Mutating an antibody against a 4Fe-4S ferredoxin-type protein

Our target is a 4Fe-4S ferredoxin-type domain-containing protein from Chloroflexota: MSANGKNLTAPWHGVPREEIDWHPTVVAERCMGCGLCVTSCGRNVFAFNYETKKAVVANPLHCMVGCSTCGTICDRDAIEFPSPGYVRHLIQEKKILRDVKKTIRENPEIYAFRVKK

Our starting antibody Fv, numbered sequentially along each chain, is: VH: QVQLKQSGPGLVQPGGSLSITCTVSGFSLTSYDVHWVRQSPGKGLEWLGVIGYDGSTDYNTPFTSRLSINKDNSKSQVFFKMNSLQSNDTAIYYCARSNFGGPRPFDYWGQGTLVTVSA VL: DIQMTQSPVILSVSPGERVSFSCRASQSVSIVLHWYQQRTNGSPRLLIKYATILLSGIPSRFSGSGSGTDFTLSINSVESEDIADYYCQQAYRLPETFGAGTKLELK

In silico complex, binder last:
């Protein structure tokens, strides 16, 4: 993990990324091989298999927790994600809100809204 | 720490019933699914069914008429019951945890319950 | 149901050798393929989830690859503690199904 670049697998609110099962699944029988998800994902989650002419999930841990843009743009409904509420249950189970409230309280210099005039 | 502890081994006569209790700790039954899998020399590892975090159930087709899975969230217990056992139901039976939201890996397993069906 | 075929049935290797376990699905399971280790008298232990993701606490000598129908588990330098049966599991569609296993033994 690089301190100077984007870390696509950095912990999410202190939870190691590999413990979070949020990523797309390509339903091969519905994928028509248009490549839109591959070219649209800025985190290189997908690659393209030129033999089968289908998108594949190459880097599932690169997927941003909660992101489902690739599912929205696929008109064949070939991209599936975990159930609704998975990320909210993770937040509850890992007690993330308690830590976030402390972080906000203790760091107004970082997070305070500023009116520039 | 996550644990699944199963009730002890069973001897069942042909036509009899099997009941196994899986008691969990280190996680809530309202946040995870619990699966049942058996292992036998003839069929290897065989998925039997699941009870979801929300109490919904799904059973492997050959077992739908004789398998019932229930749970008590407040007691952290899952109850497995199978009826009409025959000799080919002799196996080690496991409960196993997965994240909710569909078929997922089984990240923690119970210790297994050996069930022998004999006359 | 999706059939999972593991080969070979038995792998016999010397300590320190690289070994690979093959798992083939009867139809695409995308990356929803998991690997388990089972030592004698033990319960299955999850090693790798979603084809390539190594679980915390599993030695880095283990790795997984593949997508679709063909998957591989590899140990790059076998140790005596790795003597076990290894199973693949698809969780892409219900019913979830397992391969018949590959036994790893040392010469």
């Amino acid at each position: 993990m690089s301190a100077n670049g984007k870390n696509l697998t950095a912990p999410w609110h202190g939870v190691p990324r590999e413990e979070i099962d949020w990523h797309p699944t390509v339903v091969a029988e519905r994928c028509m091989g248009c490549g839109l998800c591959v070219t649209s994902c800025g985190r290189n989650v997908f690659a393209f298999n030129y033999e089968t002419k289908k998108a594949v999930v190459a880097n599932p841990l690169h997927c941003m927790v909660g992101c489902s843009t690739c599912g929205t743009i696929c008109d064949r409904d070939a991209i599936e994600f975990p159930s609704p509420g998975y990320v909210r249950h993770l937040i509850q189970e890992k007690k993330i809100l308690r830590d976030v409230k402390k972080t906000i309280r203790e760091n107004p210099e970082i997070y305070a809204f500023r009116v520039k005039k | 720490q996550v644990q699944l502890k199963q009730s002890g081994p069973g001897l069942v006569q042909p036509g009899g019933s099997l009941s196994i209790t899986c008691t969990v700790s280190g996680f809530s039954l309202t946040s995870y699914d619990v699966h049942w899998v058996r292992q036998s020399p003839g069929k290897g590892l065989e998925w039997l069914g699941v009870i979801g975090y929300d109490g919904s159930t799904d059973y492997n087709t050959p077992f739908t008429s004789r398998l019932s899975i229930n749970k008590d969230n407040s007691k952290s217990q899952v109850f497995f019951k199978m009826n009409s056992l025959q000799s080919n139901d002799t196996a080690i039976y496991y409960c196993a945890r997965s994240n909710f939201g569909g078929p997922r890996p089984f990240d923690y397993w119970g210790q297994g319950t050996l069930v022998t069906v004999s006359a | 149901d999706i059939q999972m075929t593991q080969s070979p049935v038995i792998l016999s290797v010397s300590p320190g050798e690289r070994v690979s376990f093959s798992c083939r699905a009867s139809q695409s399971v995308s990356i929803v393929l998991h690997w388990y280790q089972q030592r004698t008298n033990g319960s299955p232990r999850l090693l790798i989830k979603y084809a390539t993701i190594l679980l915390s606490g599993i030695p880095s000598r283990f790795s997984g690859s593949g997508s679709g129908t063909d998957f591989t588990l590899s140990i790059n330098s076998v140790e005596s503690e790795d003597i076990a049966d290894y199973y693949c599991q698809q969780a892409y569609r219900l019913p979830e199904t397992f391969g018949a296993g590959t036994k790893l033994e040392l010469k």

Every structure and binding effect here, however believable, is computed rather than measured.

We begin with heavy Y32L and light V32P. Heavy Y32, in CDR-H1, hydrogen-bonds to and rests against target E93, while light V32, in CDR-L1, only grazes target T25. Predicted affinity is much lower, and the complex cannot be modelled reliably. Leucine has no hydroxyl to offer the glutamate, and proline may distort its loop.

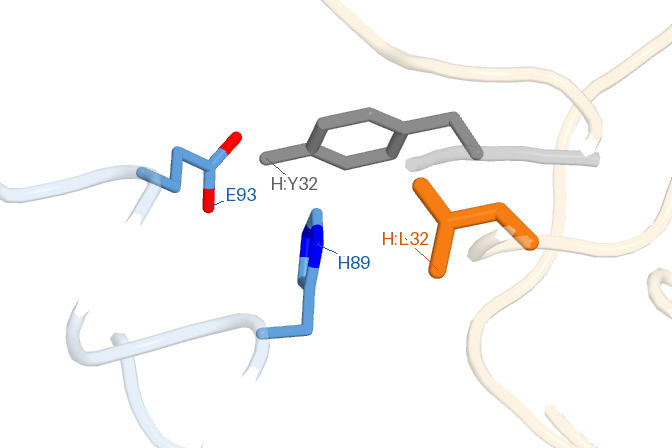
Heavy Y32L near target H89 and E93, with the old side chain gray, the new one orange and target residues blue. Each close-up shows one of several predicted models, with close polar atoms joined by dashes; the text follows the consensus of the predictions, so the two can differ.

Returning to the start, we pair heavy Y32F with light Y92E. Light Y92, in CDR-L3, lies against target T25 and V27 and hydrogen-bonds to E29. This mutant is predicted to bind worse. Phenylalanine still touches target E93 but loses the hydrogen bond, and the new glutamate sits near target E80, which probably repels it. A few contacts form elsewhere, but heavy R104 loses its salt bridge to target D21.

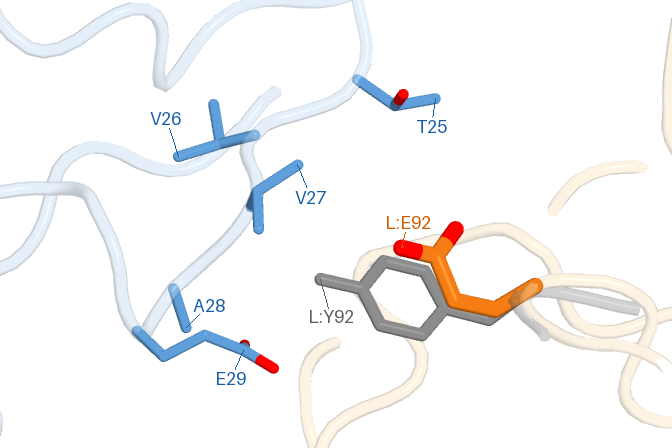
Light Y92E beside target T25 through E29.

Next come heavy F100N and light Y92K. Heavy F100, in CDR-H3, packs against target G85 and the helix residues Y86 and H89. The pair is expected to reduce affinity sharply, and no dependable binding mode emerges. Two aromatic rings disappear together, and polar replacements may cover those surfaces poorly.

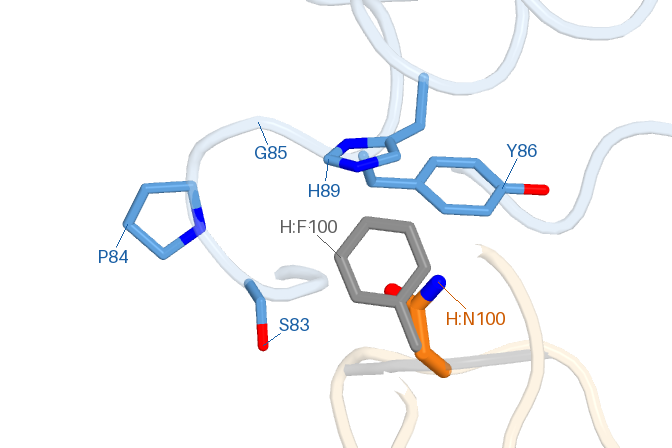
Heavy F100N, overlaid on the starting pose, near target G85, Y86 and H89.

Now take heavy F100I with light K49H. Light K49, a framework residue, forms a salt bridge with target D21 and a hydrogen bond to the backbone of E18. Predicted affinity is far lower, with the placement uncertain. Isoleucine is hydrophobic but lacks a flat face, and histidine is shorter than lysine and mostly uncharged. Either could be responsible.

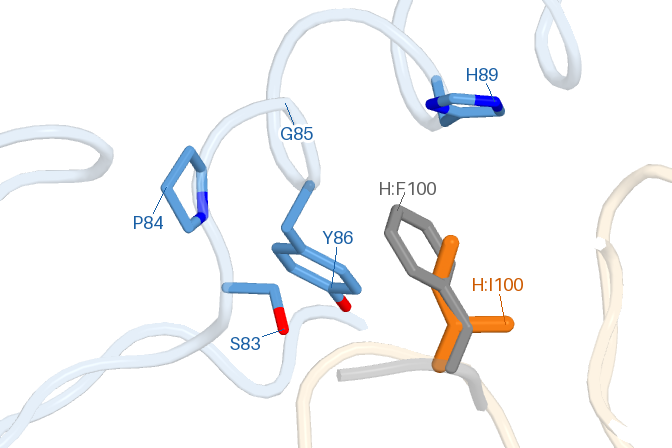
Heavy F100I, overlaid on the starting pose, near target G85, Y86 and H89.

Heavy Y32N and light K49Y revisit the partners of target E93 and D21, respectively. The mutant is predicted to bind much worse and has no trustworthy pose. Both replacements can hydrogen-bond, but asparagine may fall short of the glutamate, and tyrosine cannot make a salt bridge.

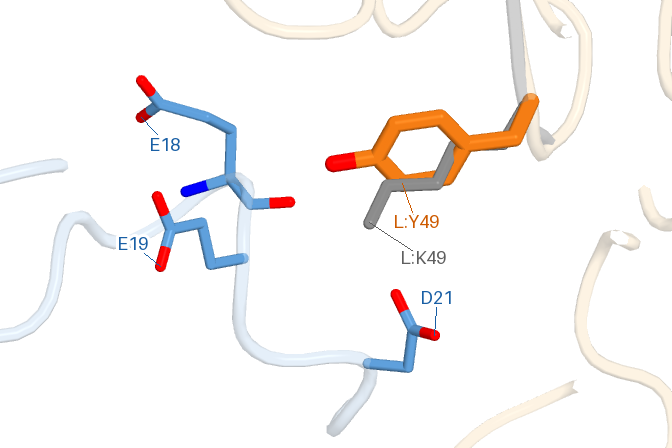
Light K49Y, overlaid on the starting pose, near target E18, E19 and D21.

We then combine light I53L with light Y92R. Light I53, in CDR-L2, nestles against target P60 and L61, while light Y92 covers target T25 and V27. Predicted affinity is again far lower, and the geometry is unresolved. Arginine might seem suited to nearby target E29, but the ring's shape may matter more than charge. Leucine's different branching could also contribute.

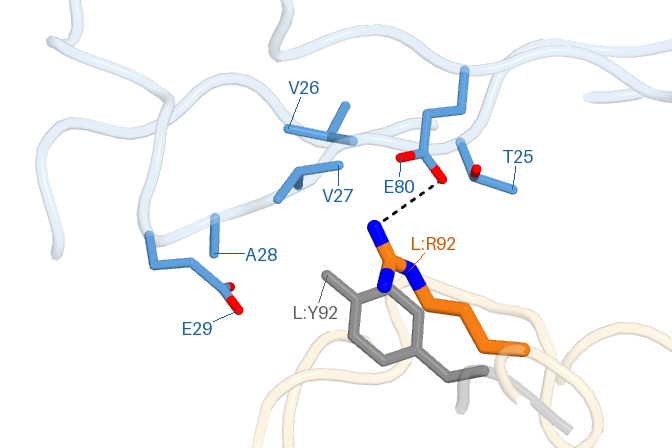
Light Y92R beside target T25 through E29, and E80.

Consider heavy N99P with light R93S. Heavy N99, in CDR-H3, hydrogen-bonds to target D21 and touches Y86. Light R93, in CDR-L3, pairs with target E29, although it also sits near the like-charged R30. These mutations are expected to reduce affinity greatly. Proline only brushes target D21, serine makes no lasting contact, and the bridge from heavy R104 to target D21 disappears. Losing polar contacts at two acidic sites probably explains the drop.

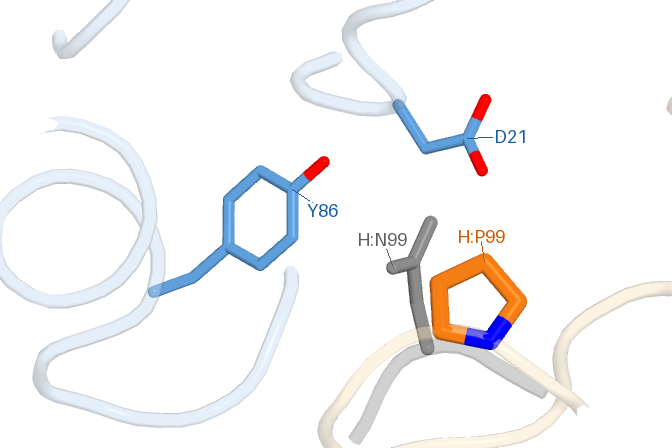
Heavy N99P near target D21 and Y86.

Our next mutant carries heavy R104N and light S30I. Heavy R104, in CDR-H3, binds both the side chain and backbone of target D21 and leans on P82. Light S30, in CDR-L1, hydrogen-bonds to the backbone of target V26. The mutant is predicted to bind far worse, without a reliable pose. Asparagine may be too short to span this site, and isoleucine's side chain cannot hydrogen-bond.

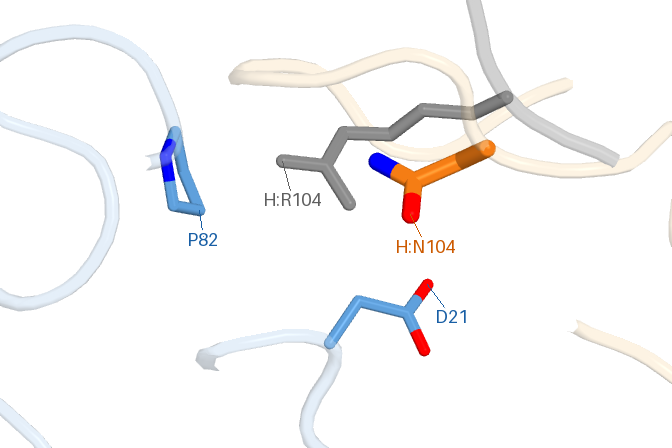
Heavy R104N, overlaid on the starting pose, near target D21 and P82.

Light Y50I and light Y92I exchange two tyrosines. Light Y50, in CDR-L2, rests on target D21 and H23, along the same loop that light Y92 meets at T25 and V27. Predicted affinity is much lower, and the arrangement is uncertain. Hydrophobicity alone may not replace broad rings on this partly polar surface.

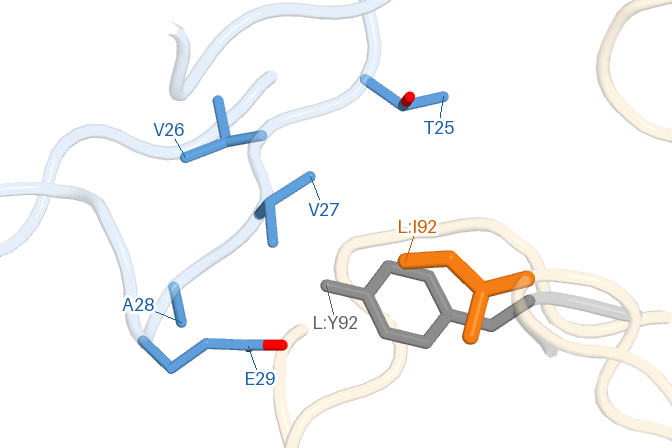
Light Y92I beside target T25 through E29.

Heavy Y32F returns, this time with light S30D, altering the hydroxyl-bearing partners of target E93 and V26. We expect this to reduce affinity severely, and no convincing complex forms in the model. Aspartate normally cannot donate a hydrogen bond as serine does, and it brings charge close to the target backbone. Its effect is not separated from that of the phenylalanine, however.

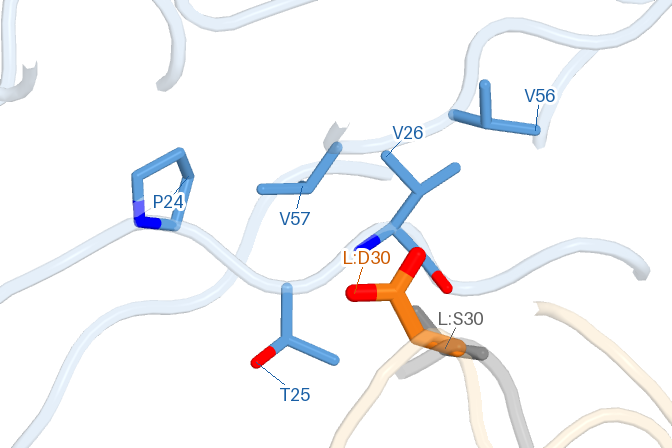
Light S30D near target P24, T25, V26, V56 and V57.

Now we try light S28G and light R93H. Light S28, in CDR-L1, scarcely reaches target A28, whereas light R93 makes the salt bridge to target E29. The mutant is predicted to bind much worse, with its pose in doubt. Histidine probably cannot sustain that bridge, and glycine may loosen its loop.

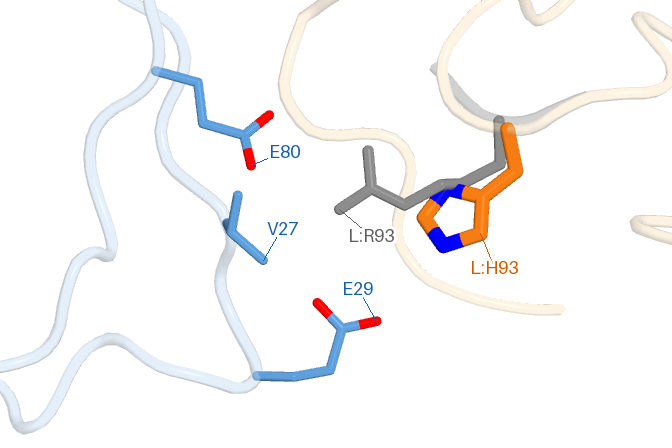
Light R93H near target V27, E29 and E80.

Next are heavy P103R, in CDR-H3, and light L55V, in CDR-L2. Neither original residue makes steady contact with the target. Predicted affinity is higher, so this mutant replaces the starting design as the current lead. The arginine packs on target T25 and forms a salt bridge with E80, while the valine remains out of contact. Elsewhere, light S56 gains a hydrogen bond to target E19, and heavy R104 and light K49 add packing on target Y86 and D21, respectively. Heavy N99 loses its hydrogen bond to target D21, and heavy R104 its salt bridge. The new charge pair is a plausible source of the gain, though neither mutation is tested alone.

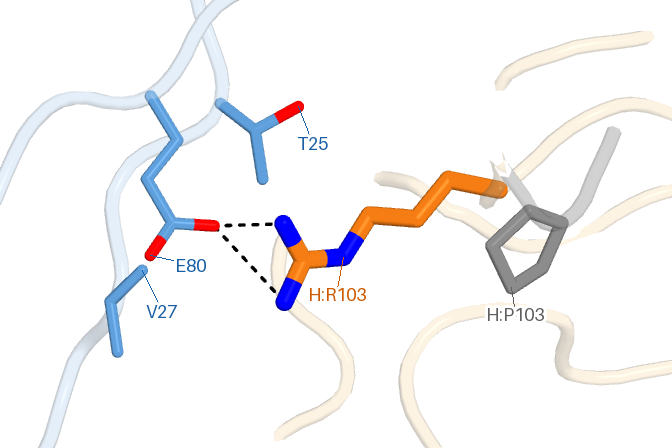
Heavy P103R near target T25, V27 and E80.

On this lead we make heavy R103L and light L54V, changing the partner of target T25 and E80 and a CDR-L2 residue that just skims target E18. This is expected to reduce affinity substantially. The leucine has no steady contact, and the valine remains marginal. Heavy N99 regains its bond to target D21, while heavy R104 loses touch with target Y86. The result supports the inference that arginine's reach and charge matter at heavy 103.

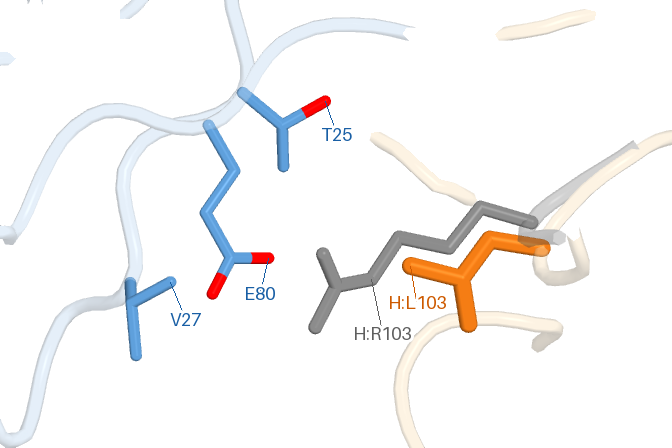
Heavy R103L near target T25, V27 and E80.

Light V32S and light L54N put polar groups at two positions that only graze target T25 and E18, respectively. The mutant is predicted to bind worse than the current lead. Both new residues stay just as peripheral, so the contacts do not explain the loss.

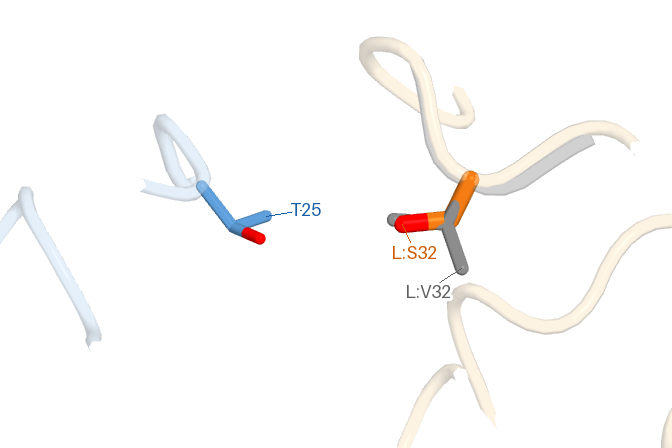
Light V32S near target T25.

We turn to heavy R104Y with light I31P. In the current lead, heavy R104 hydrogen-bonds to the backbone of target D21 and lies against P82 and Y86. Light I31, in CDR-L1, packs on target V57 and P60. Predicted affinity is far lower, and the complex is poorly defined. A rigid ring may fit badly where a flexible chain lay, or proline may disturb CDR-L1 and its hydrophobic contacts.

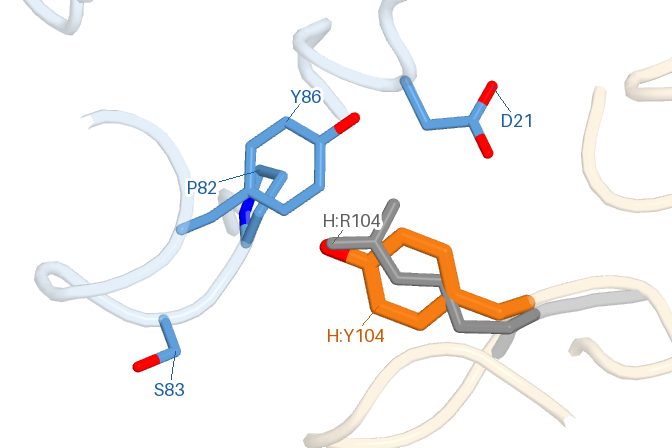
Heavy R104Y near target D21, P82, S83 and Y86.

Heavy R104M and light L54R change that same arginine and the leucine at the edge of target E18. The pair is expected to enhance affinity and becomes the current lead. Methionine packs against target D21, P82 and Y86, and heavy G101 gains a backbone hydrogen bond with target S83. Light Y92 loses some packing on target E29, and light R54 still hardly touches target E18. Considering asparagine and tyrosine too, heavy 104 seems to suit a long, flexible side chain, charged or not. Light R54 might also help through longer-range attraction to the acidic surface, so the credit remains uncertain.

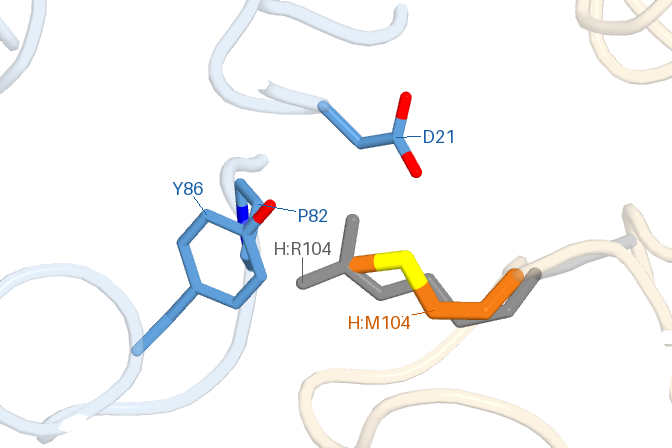
Heavy R104M near target D21, P82 and Y86.

That mutant is our best overall. It carries heavy P103R and R104M with light L54R and L55V, has a confidently modelled interface, and is predicted to bind far better than the start.

Its sequence is: VH: QVQLKQSGPGLVQPGGSLSITCTVSGFSLTSYDVHWVRQSPGKGLEWLGVIGYDGSTDYNTPFTSRLSINKDNSKSQVFFKMNSLQSNDTAIYYCARSNFGGRMPFDYWGQGTLVTVSA VL: DIQMTQSPVILSVSPGERVSFSCRASQSVSIVLHWYQQRTNGSPRLLIKYATIRVSGIPSRFSGSGSGTDFTLSINSVESEDIADYYCQQAYRLPETFGAGTKLELK

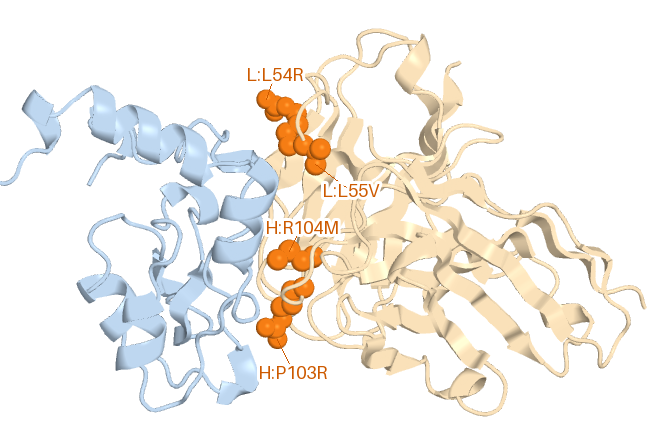
The whole final complex, with the target pale blue, the binder pale orange and side chains that differ from the start as orange spheres.

So what does this target want? The predictions favor meeting its acidic residues with long, positive side chains: heavy R103 for target E80, light K49 for target D21 and light R93 for target E29. They favor aromatic rings at heavy F100, against target G85, Y86 and H89, and at light Y50 and Y92, along the target loop from D21 to V27. Hydroxyls at heavy Y32 and light Y92, S30 and S56 supply hydrogen bonds to target E93, E29, V26 and E19, respectively. Flexible heavy M104 suits target P82 and Y86, while light I31 and I53 cover the hydrophobic patch around target P60.

The predictions discourage replacing those rings, shortening the positive side chains, putting acids at light 30 or 92, and introducing prolines into contact loops. Since every mutant changes two residues, these preferences remain inferences from pairs.